# Side-chain swaps in a minibinder against an FkbM methyltransferase domain

The binder covered a mixed surface on a methyltransferase FkbM domain-containing protein from Cyclobacteriaceae. Loops and a short helical stretch presented aromatic and aliphatic side chains, with charged residues around the edges. The starting design, a 63-residue helical minibinder, met this surface mainly with its first two helices.

Target: MLHLLKPYFYRRFKTSFSKSGEDIQLWQLLKKSHGTYVDVGGHHPIFSSNSYYFYIRGWRGIVVEPNPAFEILHKRIRPNDFFFSGGMAGQEGEMEYFMLDSDERNSFLEKHLENSDLNNRITSKKSISVRTLSQICSQFLGNDPSIDFMTIDVEGMEKEVLVGNDWSKFRPKYILLESHLPIEQELNGELSDIMADRKYHLIGKTLQGHYLGTLWFRANEVHF

Starting design: MPGITFEDIVELIAKILREELEKRGGKPSSDLKQLARQLKREIKERNYDESEYEELFREILNN

Here is the predicted structure of the unmutated complex.
């Protein structure tokens, strides 16, 4: 043990902060020292974060999180990000946000919660400001719309978030979406169709367990 | 870039929670309670010793 102390100060351990190593895989695919992310449904700034790995390596981006409990942590831990305390939808406004005792499953969709054990655990409802992805990207990226990756985990609002973007202008190289279906169903599924219409193609899925996981899309214009 | 351990993260978050509790005169908000519960879950899931933070958790969760 003691004979390892001196090299230990120079060793680097690659710690993943994501649910299933998505951050490390993105790092390998992108091969950039600096870049831009958009993290929709950021939740905790460190735990289960696809973007924290990049933040501590000098990347900056947009984080969107409707649960107000996490605003303090984001502002204290990730002060160089552009943080929006609110939600993403197909149009701007206000929406009722249903909060659970296990904050990971909060949702703007009561029926998303009603079809599970989670509905019995709703602890509060709050009116939360929502904006479109196009609005947030325009506000924080200005006229430099380069986005290396976008991750969307919004507990049932993924399609509404996607509809709210200006795909002629804000085109992430990679898009990661929450998925609850087997990969064979996702190949011909609604999310794949939506993304194909926007000139993205499915390149894979990572798993948390059973069928829950992350779908990976790459913009068709990205070449190897 | 330095290696970041789970212990480093817990210490950072616990410091933030303690400072936020002090700003509120020792009266935790519901948001602060949510953050403390979340941190306690992460510690327990990793079998990390939480004894150093038990006082902080008691002050936030039982108040």
């Amino acid at each position: 043990m003691l004979h390892l102390l001196k090299p230990y100060f120079y060793r680097r351990f690659k710690t993943s902060f994501s649910k299933s190593g998505e951050d490390i895989q993105l790092w390998q695919l992108l091969k950039k020292s600096h870049g831009t992310y958009v993290d929709v449904g950021g939740h905790h700034p460190i735990f289960s974060s696809n973007s924290y790995y990049f933040y501590i390596r000098g990347w900056r981006g947009i984080v969107v999180e409707p649960n107000p409990a996490f605003e303090i942590l984001h502002k204290r831990i990730r002060p160089n990000d552009f943080f929006f305390s609110g939600g993403m939808a197909g149009q701007e406004g206000e929406m009722e946000y249903f909060m659970l005792d296990s904050d990971e499953r909060n949702s703007f969709l009561e029926k998303h919660l009603e079809n599970s054990d989670l509905n019995n655990r709703i602890t509060s409802k709050k009116s939360i400001s929502v904006r479109t992805l196009s609005q947030i990207c325009s506000q924080f990226l200005g006229n430099d719309p380069s986005i290396d990756f976008m991750t969307i985990d919004v507990e049932g609002m993924e399609k509404e978030v996607l509809v709210g973007n200006d795909w002629s202008k804000f085109r992430p190289k990679y898009i990661l979406l929450e998925s609850h279906l087997p990969i064979e169903q996702e190949l011909n599924g609604e999310l794949s169709d939506i993304m194909a219409d926007r000139k993205y193609h499915l390149i894979g899925k990572t798993l948390q367990g059973h069928y829950l996981g992350t779908l990976w899309f790459r913009a068709n214009e990205v070449h190897f | 870039m330095p290696g970041i351990t789970f212990e480093d993260i817990v210490e950072l978050i616990a410091k933030i929670l303690r400072e936020e509790l002090e700003k509120r005169g020792g009266k935790p908000s519901s948001d602060l309670k949510q953050l403390a519960r979340q941190l306690k879950r992460e510690i327990k899931e990793r079998n990390y010793d939480e004894s150093e933070y038990e006082e902080l958790f008691r002050e936030i969760l039982n108040n």

All structures and binding outcomes here were computed, and none was measured. Each design was made from the current lead, the best sequence up to that point, and compared with it. Swaps always refer to binder residues.

## 1. I16E/Q34D

With I16E/Q34D in place, the binder was predicted to fall far short of the starting design. In helix 1, I16 had rested on target L73, R76 and I77, while Q34 in helix 2 had touched target A69 and D103. The variant could not be placed reliably on the target. A charge among hydrophobic side chains and an aspartate near target D103 were both plausible causes.

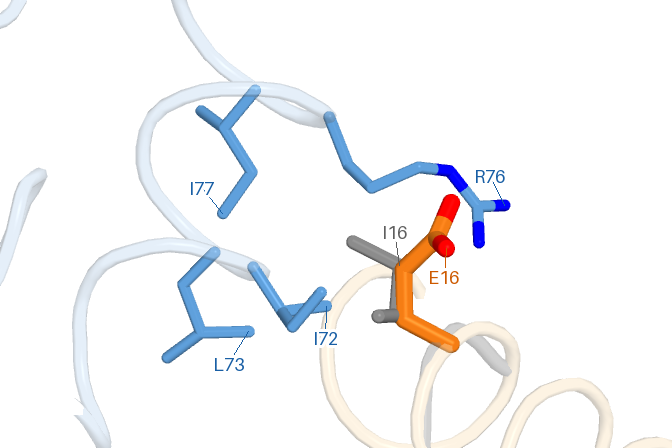
I16E laid onto the earlier pose beside target L73, R76 and I77, with the old side chain gray, the new one orange and target residues blue. Here and below, any dashes link polar atoms that lie close in one sampled model; the discussion ignores those that don't recur across predictions.

## 2. L35I/Q38Y

With L35I/Q38Y, predicted affinity stayed about where it was. Both swaps lay in helix 2. I35 kept the leucine's contacts with target A69 and L73 but traded F70 for I72. Q38 had only grazed target H44 and D103, whereas Y38 lay against H43, H44, F47 and F70 and hydrogen-bonded to E104. The added contacts brought no net gain, and the swaps were not kept.

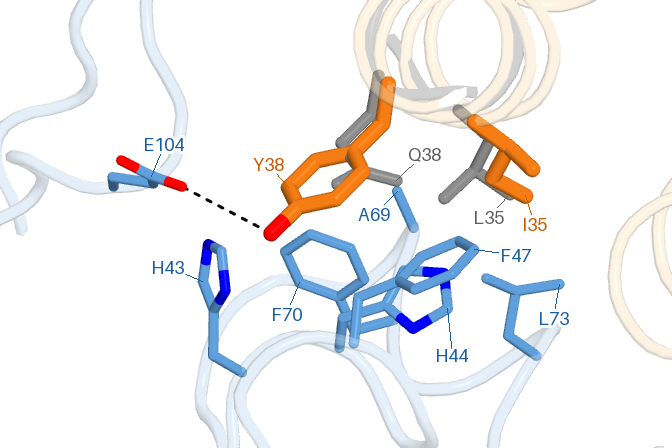
Q38Y and L35I with target H43, H44, F47, A69, F70, L73 and E104.

## 3. I9A/E42R

I9A/E42R made predicted binding much weaker. I9 in helix 1 had sat against target F17, I46 and F47. E42 in helix 2 had also touched F47, close to the like charge of target E104. No dependable pose emerged. Alanine probably left the hydrophobic patch underfilled, and any charge benefit from arginine did not rescue the pair.

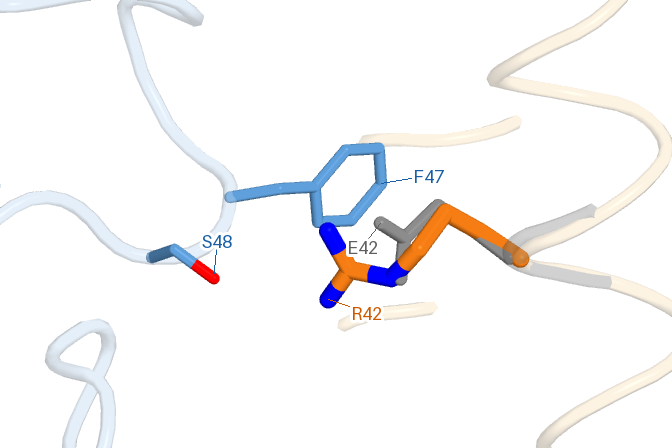
E42R laid onto the earlier pose near target F47 and S48.

## 4. E19M/L35F

Carrying E19M/L35F, the binder greatly underperformed the current lead in the prediction. E19 in helix 1 had formed a salt bridge with target R76, and L35 had nestled against target A69, F70 and L73. The variant's placement was uncertain. Methionine could not keep the salt bridge, and phenylalanine may have been too bulky for the leucine's space.

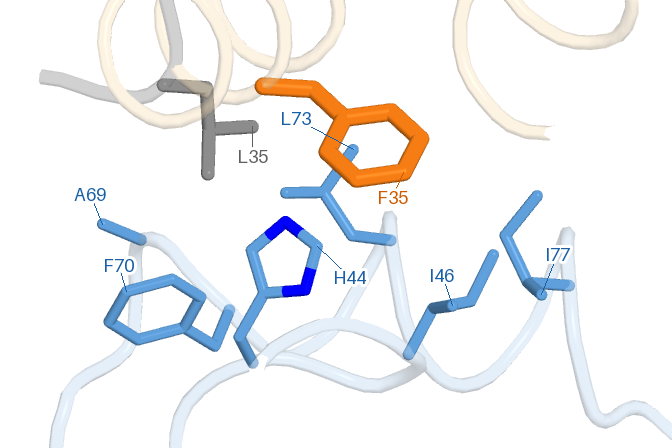
L35F among target H44, I46, A69, F70, L73 and I77.

## 5. I4Y/D31A

Modelled affinity was essentially unchanged by I4Y/D31A. At the start of helix 1, Y4 kept the isoleucine's contact with target I56 and also reached Y10, while binder M1 lost target R57. In helix 2, A31 touched target A69 as the aspartate had. These peripheral positions seemed tolerant, but the lead stayed the same.

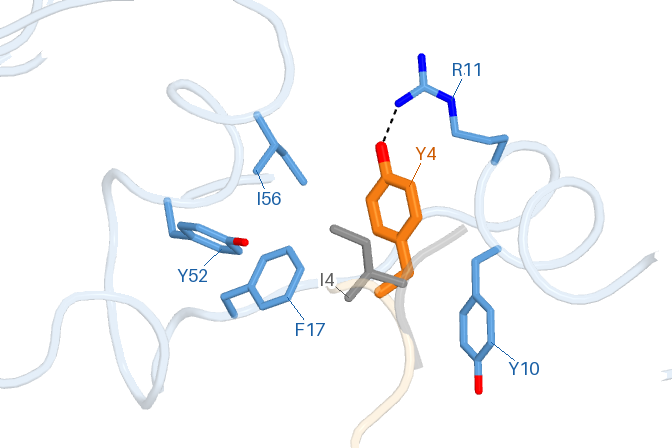
I4Y near target Y10, F17, Y52 and I56.

## 6. F6M/E20K

F6M/E20K weakened computed binding sharply. Both residues belonged to helix 1, where F6 had leaned on target F47, and E20 had touched target I72 and paired with R76. The prediction settled on no trustworthy complex. Losing an aromatic partner for F47 could have been responsible, as could turning a salt bridge into a meeting of positive charges.

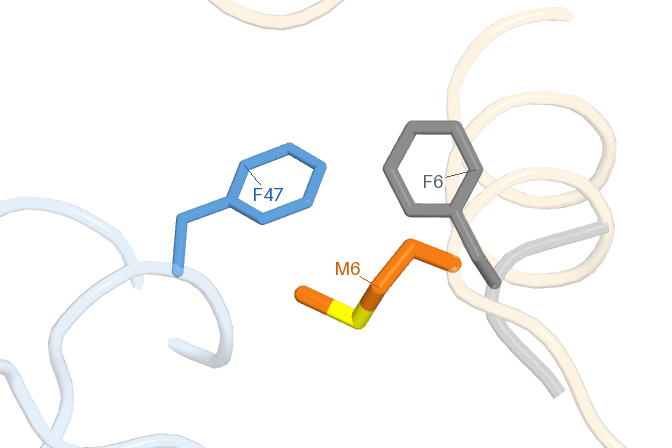
F6M beside target F47.

## 7. M1Y/I16W

With M1Y/I16W in place, the binder was expected to do far worse than the current lead. M1, in the N-terminal loop, had touched target I56 and R57, and I16 had covered target L73, R76 and I77. The variant had no reliable pose. Since both glutamate and tryptophan had now accompanied large losses, position 16 probably needed a hydrophobic side chain of moderate size, though neither was tested alone.

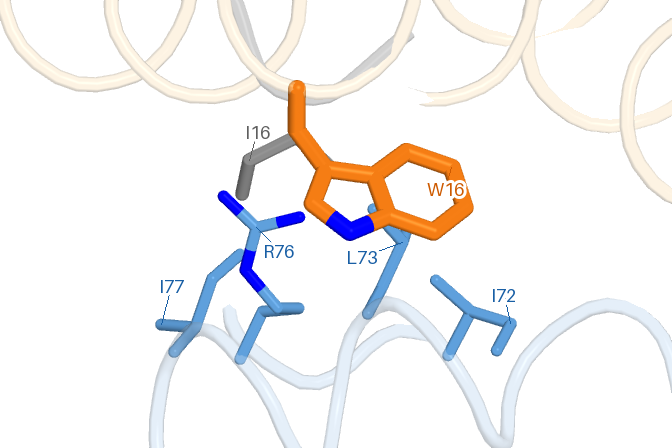
I16W laid onto the earlier pose against target I72, L73, R76 and I77.

## 8. I9L/D31N

With I9L/D31N, predicted affinity fell steeply. L9 still met target F17, I46 and F47, and N31 still met target A69. The only contact lost was between binder L39 and target F47. That hardly explained so large a drop, although leucine branches differently from isoleucine and may have fitted the patch less closely.

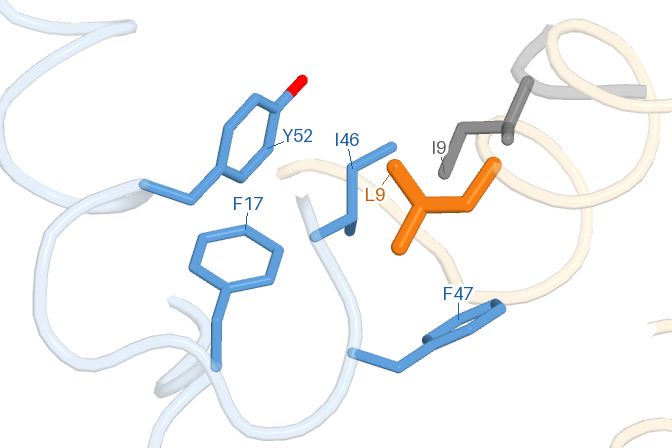
I9L with target F17, I46, F47 and Y52.

## 9. G3A/L35T

G3A/L35T made modelled binding weaker. G3, at the start of helix 1, had lacked a steady contact, whereas the A3 backbone hydrogen-bonded to target Y52. Binder P2, I4 and D31 picked up target I56, Y10 and P68, respectively, and M1 lost R57. T35 kept target L73 and hydrogen-bonded to the A69 backbone but gave up F70. The smaller, more polar threonine probably covered this hydrophobic spot less well.

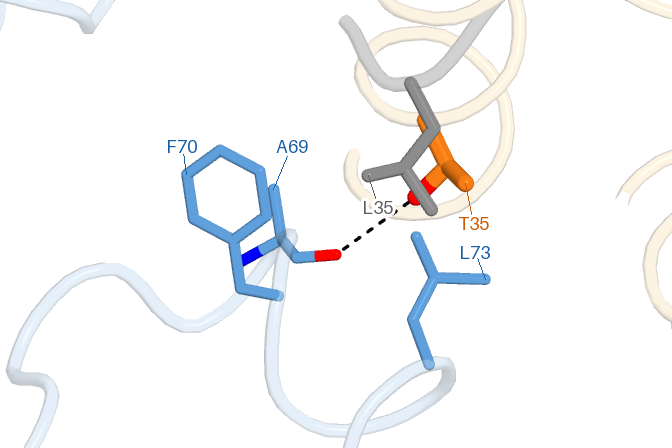
L35T beside target A69, F70 and L73.

## 10. E20G/L35F

Bearing E20G/L35F, the binder trailed the current lead by a wide predicted margin. E20 had engaged target I72 and R76, and L35 target A69, F70 and L73, but no convincing pose was found for the variant. L35F had now been part of a large loss twice, consistent with crowding. However, both designs had also removed a salt bridge to R76, and glycine could have loosened helix 1.

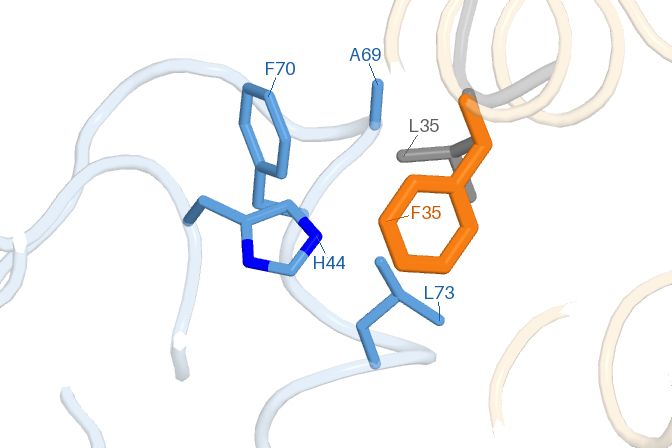
L35F laid onto the earlier pose near target H44, A69, F70 and L73.

## 11. S51T/N62D

With S51T/N62D, computed affinity held roughly level. Both positions lay in helix 3 and had no steady target contact before or after, which probably explained the indifference. The starting design remained the lead.

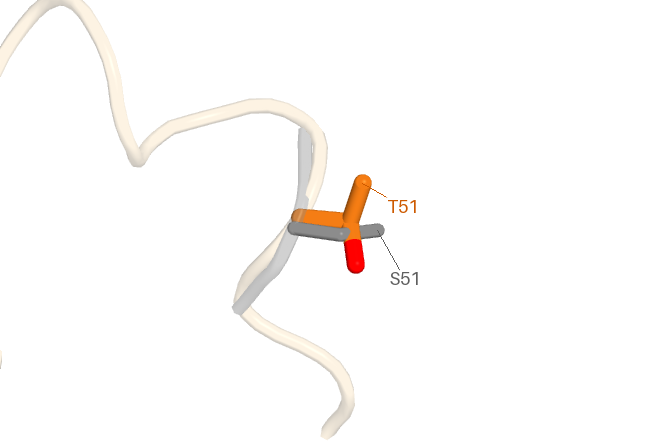
S51T, with no target residue close enough to be drawn.

## 12. G3A/I4K

G3A/I4K made predicted binding stronger. The A3 backbone again hydrogen-bonded to target Y52, and K4 kept the contact that I4 had made with target I56. Binder P2 gained target I56 and L35 gained I72, while M1 lost R57. Alanine may have steadied the start of helix 1, and lysine can pack with its carbon chain while leaving its charge in water. Neither swap could be credited alone, and both were carried forward in the new lead.

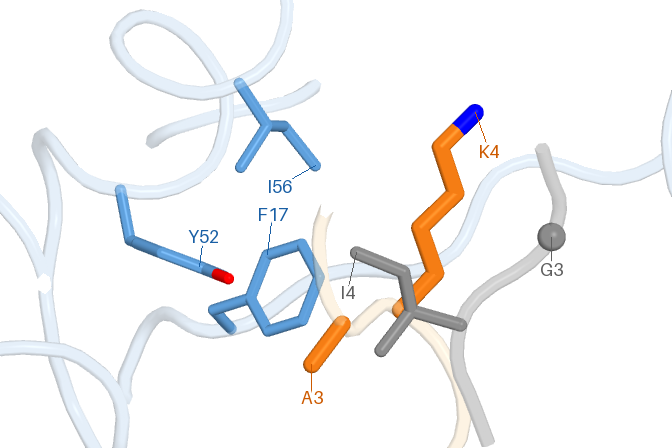
I4K and G3A near target F17, Y52 and I56.

## 13. I9W/D31V

With I9W/D31V in place, the binder was computed to perform far below the new lead. W9 kept target F17, I46 and F47 and also reached Y52, but binder P2 and K4 lost target I56, and A3 lost its hydrogen bond to Y52. V31 touched target A69, where D31 in this lead had touched P68 as well. The large ring may have pushed the binder's N-terminus aside.

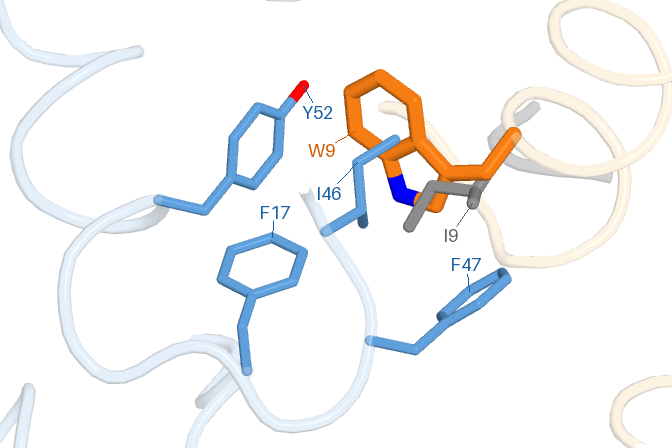
I9W against target F17, I46, F47 and Y52.

## 14. A3M/R46K

Under A3M/R46K, expected affinity stayed much the same. M3 lacked the backbone hydrogen bond to target Y52, and K46 in helix 2 lost the arginine's faint touch on target F47. Binder M1 and P2 settled on target F17 and T15, while P2 and K4 left I56 and L35 left I72. The N-terminus apparently had more than one comparable resting place. The swaps were not kept.

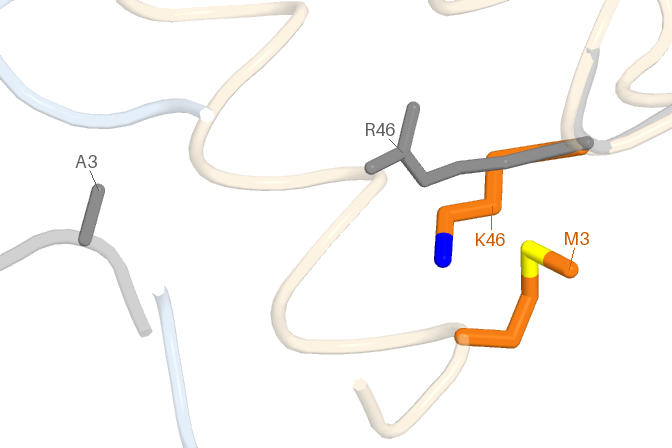
A3M and R46K, with the old binder laid onto the new pose and no target residue close enough to be drawn.

## 15. I9W/R46Y

I9W/R46Y left predicted binding far weaker. I9 had fitted against target F17, I46 and F47, while binder R46 had only brushed F47. The variant could not be positioned with confidence. Smaller, isomeric and larger replacements for I9 had all accompanied heavy losses, suggesting a need for isoleucine's particular shape, although each came with another swap.

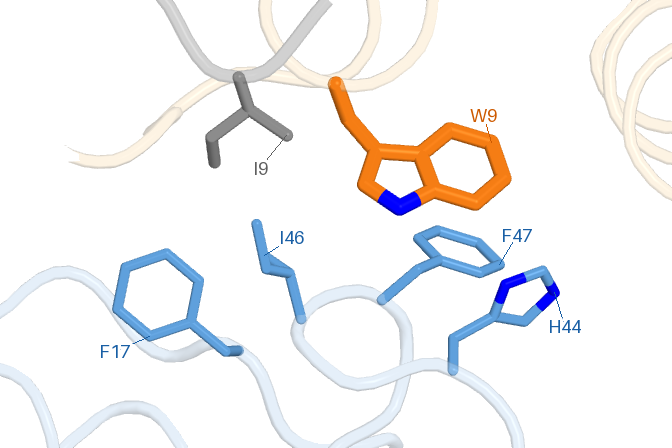
I9W with target F17, H44, I46 and F47.

## 16. L35T/Q38N

With L35T/Q38N, the binder was predicted to underperform the current lead. T35 again hydrogen-bonded to the backbone of target A69 and touched L73, but lost the leucine's contacts with F70 and I72. Q38 had rested on target F70 in this lead, whereas N38 only skimmed H44, F47 and F70. The repeat of design 9's result suggested that threonine's hydrogen bond did not repay the lost hydrophobic cover.

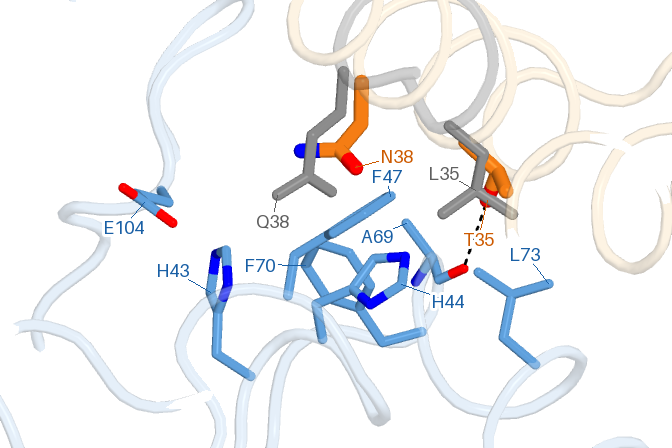
L35T and Q38N with target H44, F47, A69, F70 and L73.

## 17. D31N/Q38N

With D31N/Q38N, predicted affinity rose. N31 kept target A69 but not P68, and N38 stayed on target F70. Binder M1 gained target F17, and E45 came close to the like charge of target E104. P2 and K4 left target I56, and the hydrogen bond from A3 to target Y52 disappeared. These contacts did not explain the gain, but both swaps were carried forward in the new lead. The result pointed to I9L and L35T as the likelier causes of the losses in designs 8 and 16.

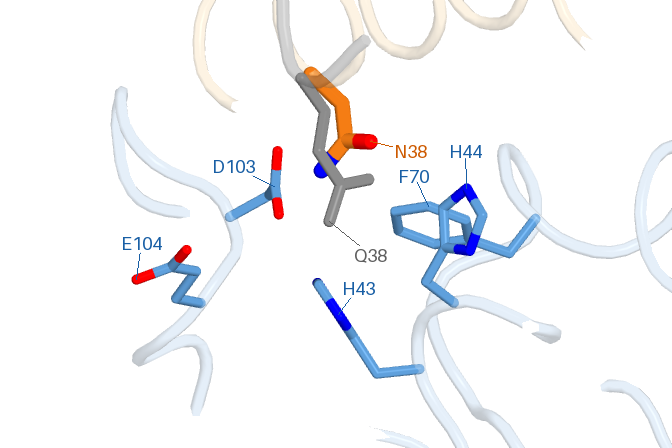
Q38N near target H43, H44, F70, D103 and E104.

## 18. E19F/E42R

E19F/E42R made computed binding much weaker. E19 had paired with target R76, and E42 had lain on target F47 near E104. No reliable complex was obtained. Phenylalanine removed the salt bridge, and arginine may have fitted poorly beside F47 despite its complementary charge. Their effects could not be separated, and the lead was unchanged.

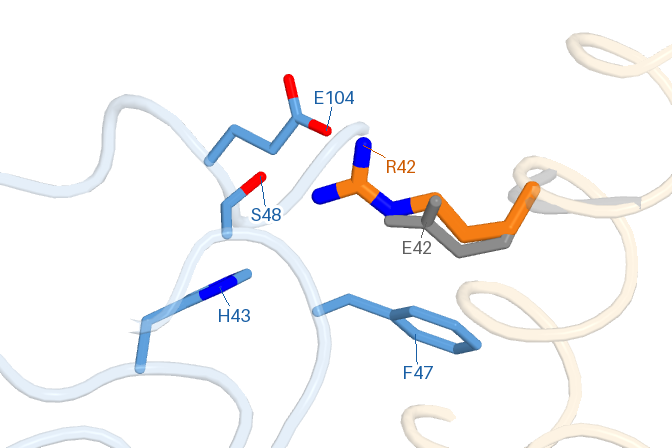
E42R laid onto the earlier pose near target H43, F47, S48 and E104.

## What the target wanted

The best was design 17, which differed from the start by G3A/I4K/D31N/Q38N and was predicted to bind more strongly, with a confidently modelled interface.

Final design: MPAKTFEDIVELIAKILREELEKRGGKPSSNLKQLARNLKREIKERNYDESEYEELFREILNN

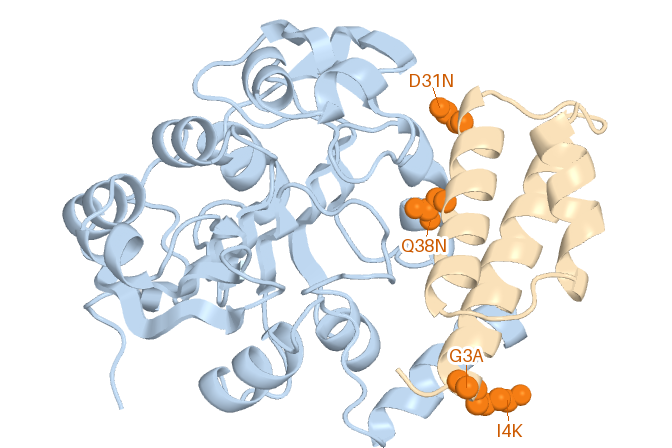
The whole final complex, with the target pale blue, the binder pale orange and the side chains that differ from the start as orange spheres.

Because swaps came in pairs, the preferences at single positions remained inferences. The predictions favored keeping the hydrophobic center intact. Binder F6, I9 and I13 gathered on target F47, with I9 also covering F17 and I46. Binder L12 and I16 met target I77, and I16 also lay on L73 and R76. Isoleucine was favored at 9 and 16. Position 35, facing target A69, F70 and L73, suited a medium aliphatic side chain: leucine, or isoleucine as tested alongside Y38.

Around that center, the predictions favored acidic side chains at binder 19 and 20 for target R76. In the final model, binder R41 paired with target D103 and hydrogen-bonded to the S102 backbone, while Q34 hydrogen-bonded to target N67. Binder positions 3, 4, 31 and 38 accepted varied side chains and held the predicted gains, with alanine, lysine and two asparagines the best combination found.

The predictions argued against reshaping position 9, putting charge or bulk at 16, placing phenylalanine or threonine at 35, and removing the salt bridges to target R76. They also gave no support to reversing the charge of binder E42, even with target E104 nearby. Extra contacts were no guarantee of stronger predicted binding, and the favored designs kept the central fit while changing its edges.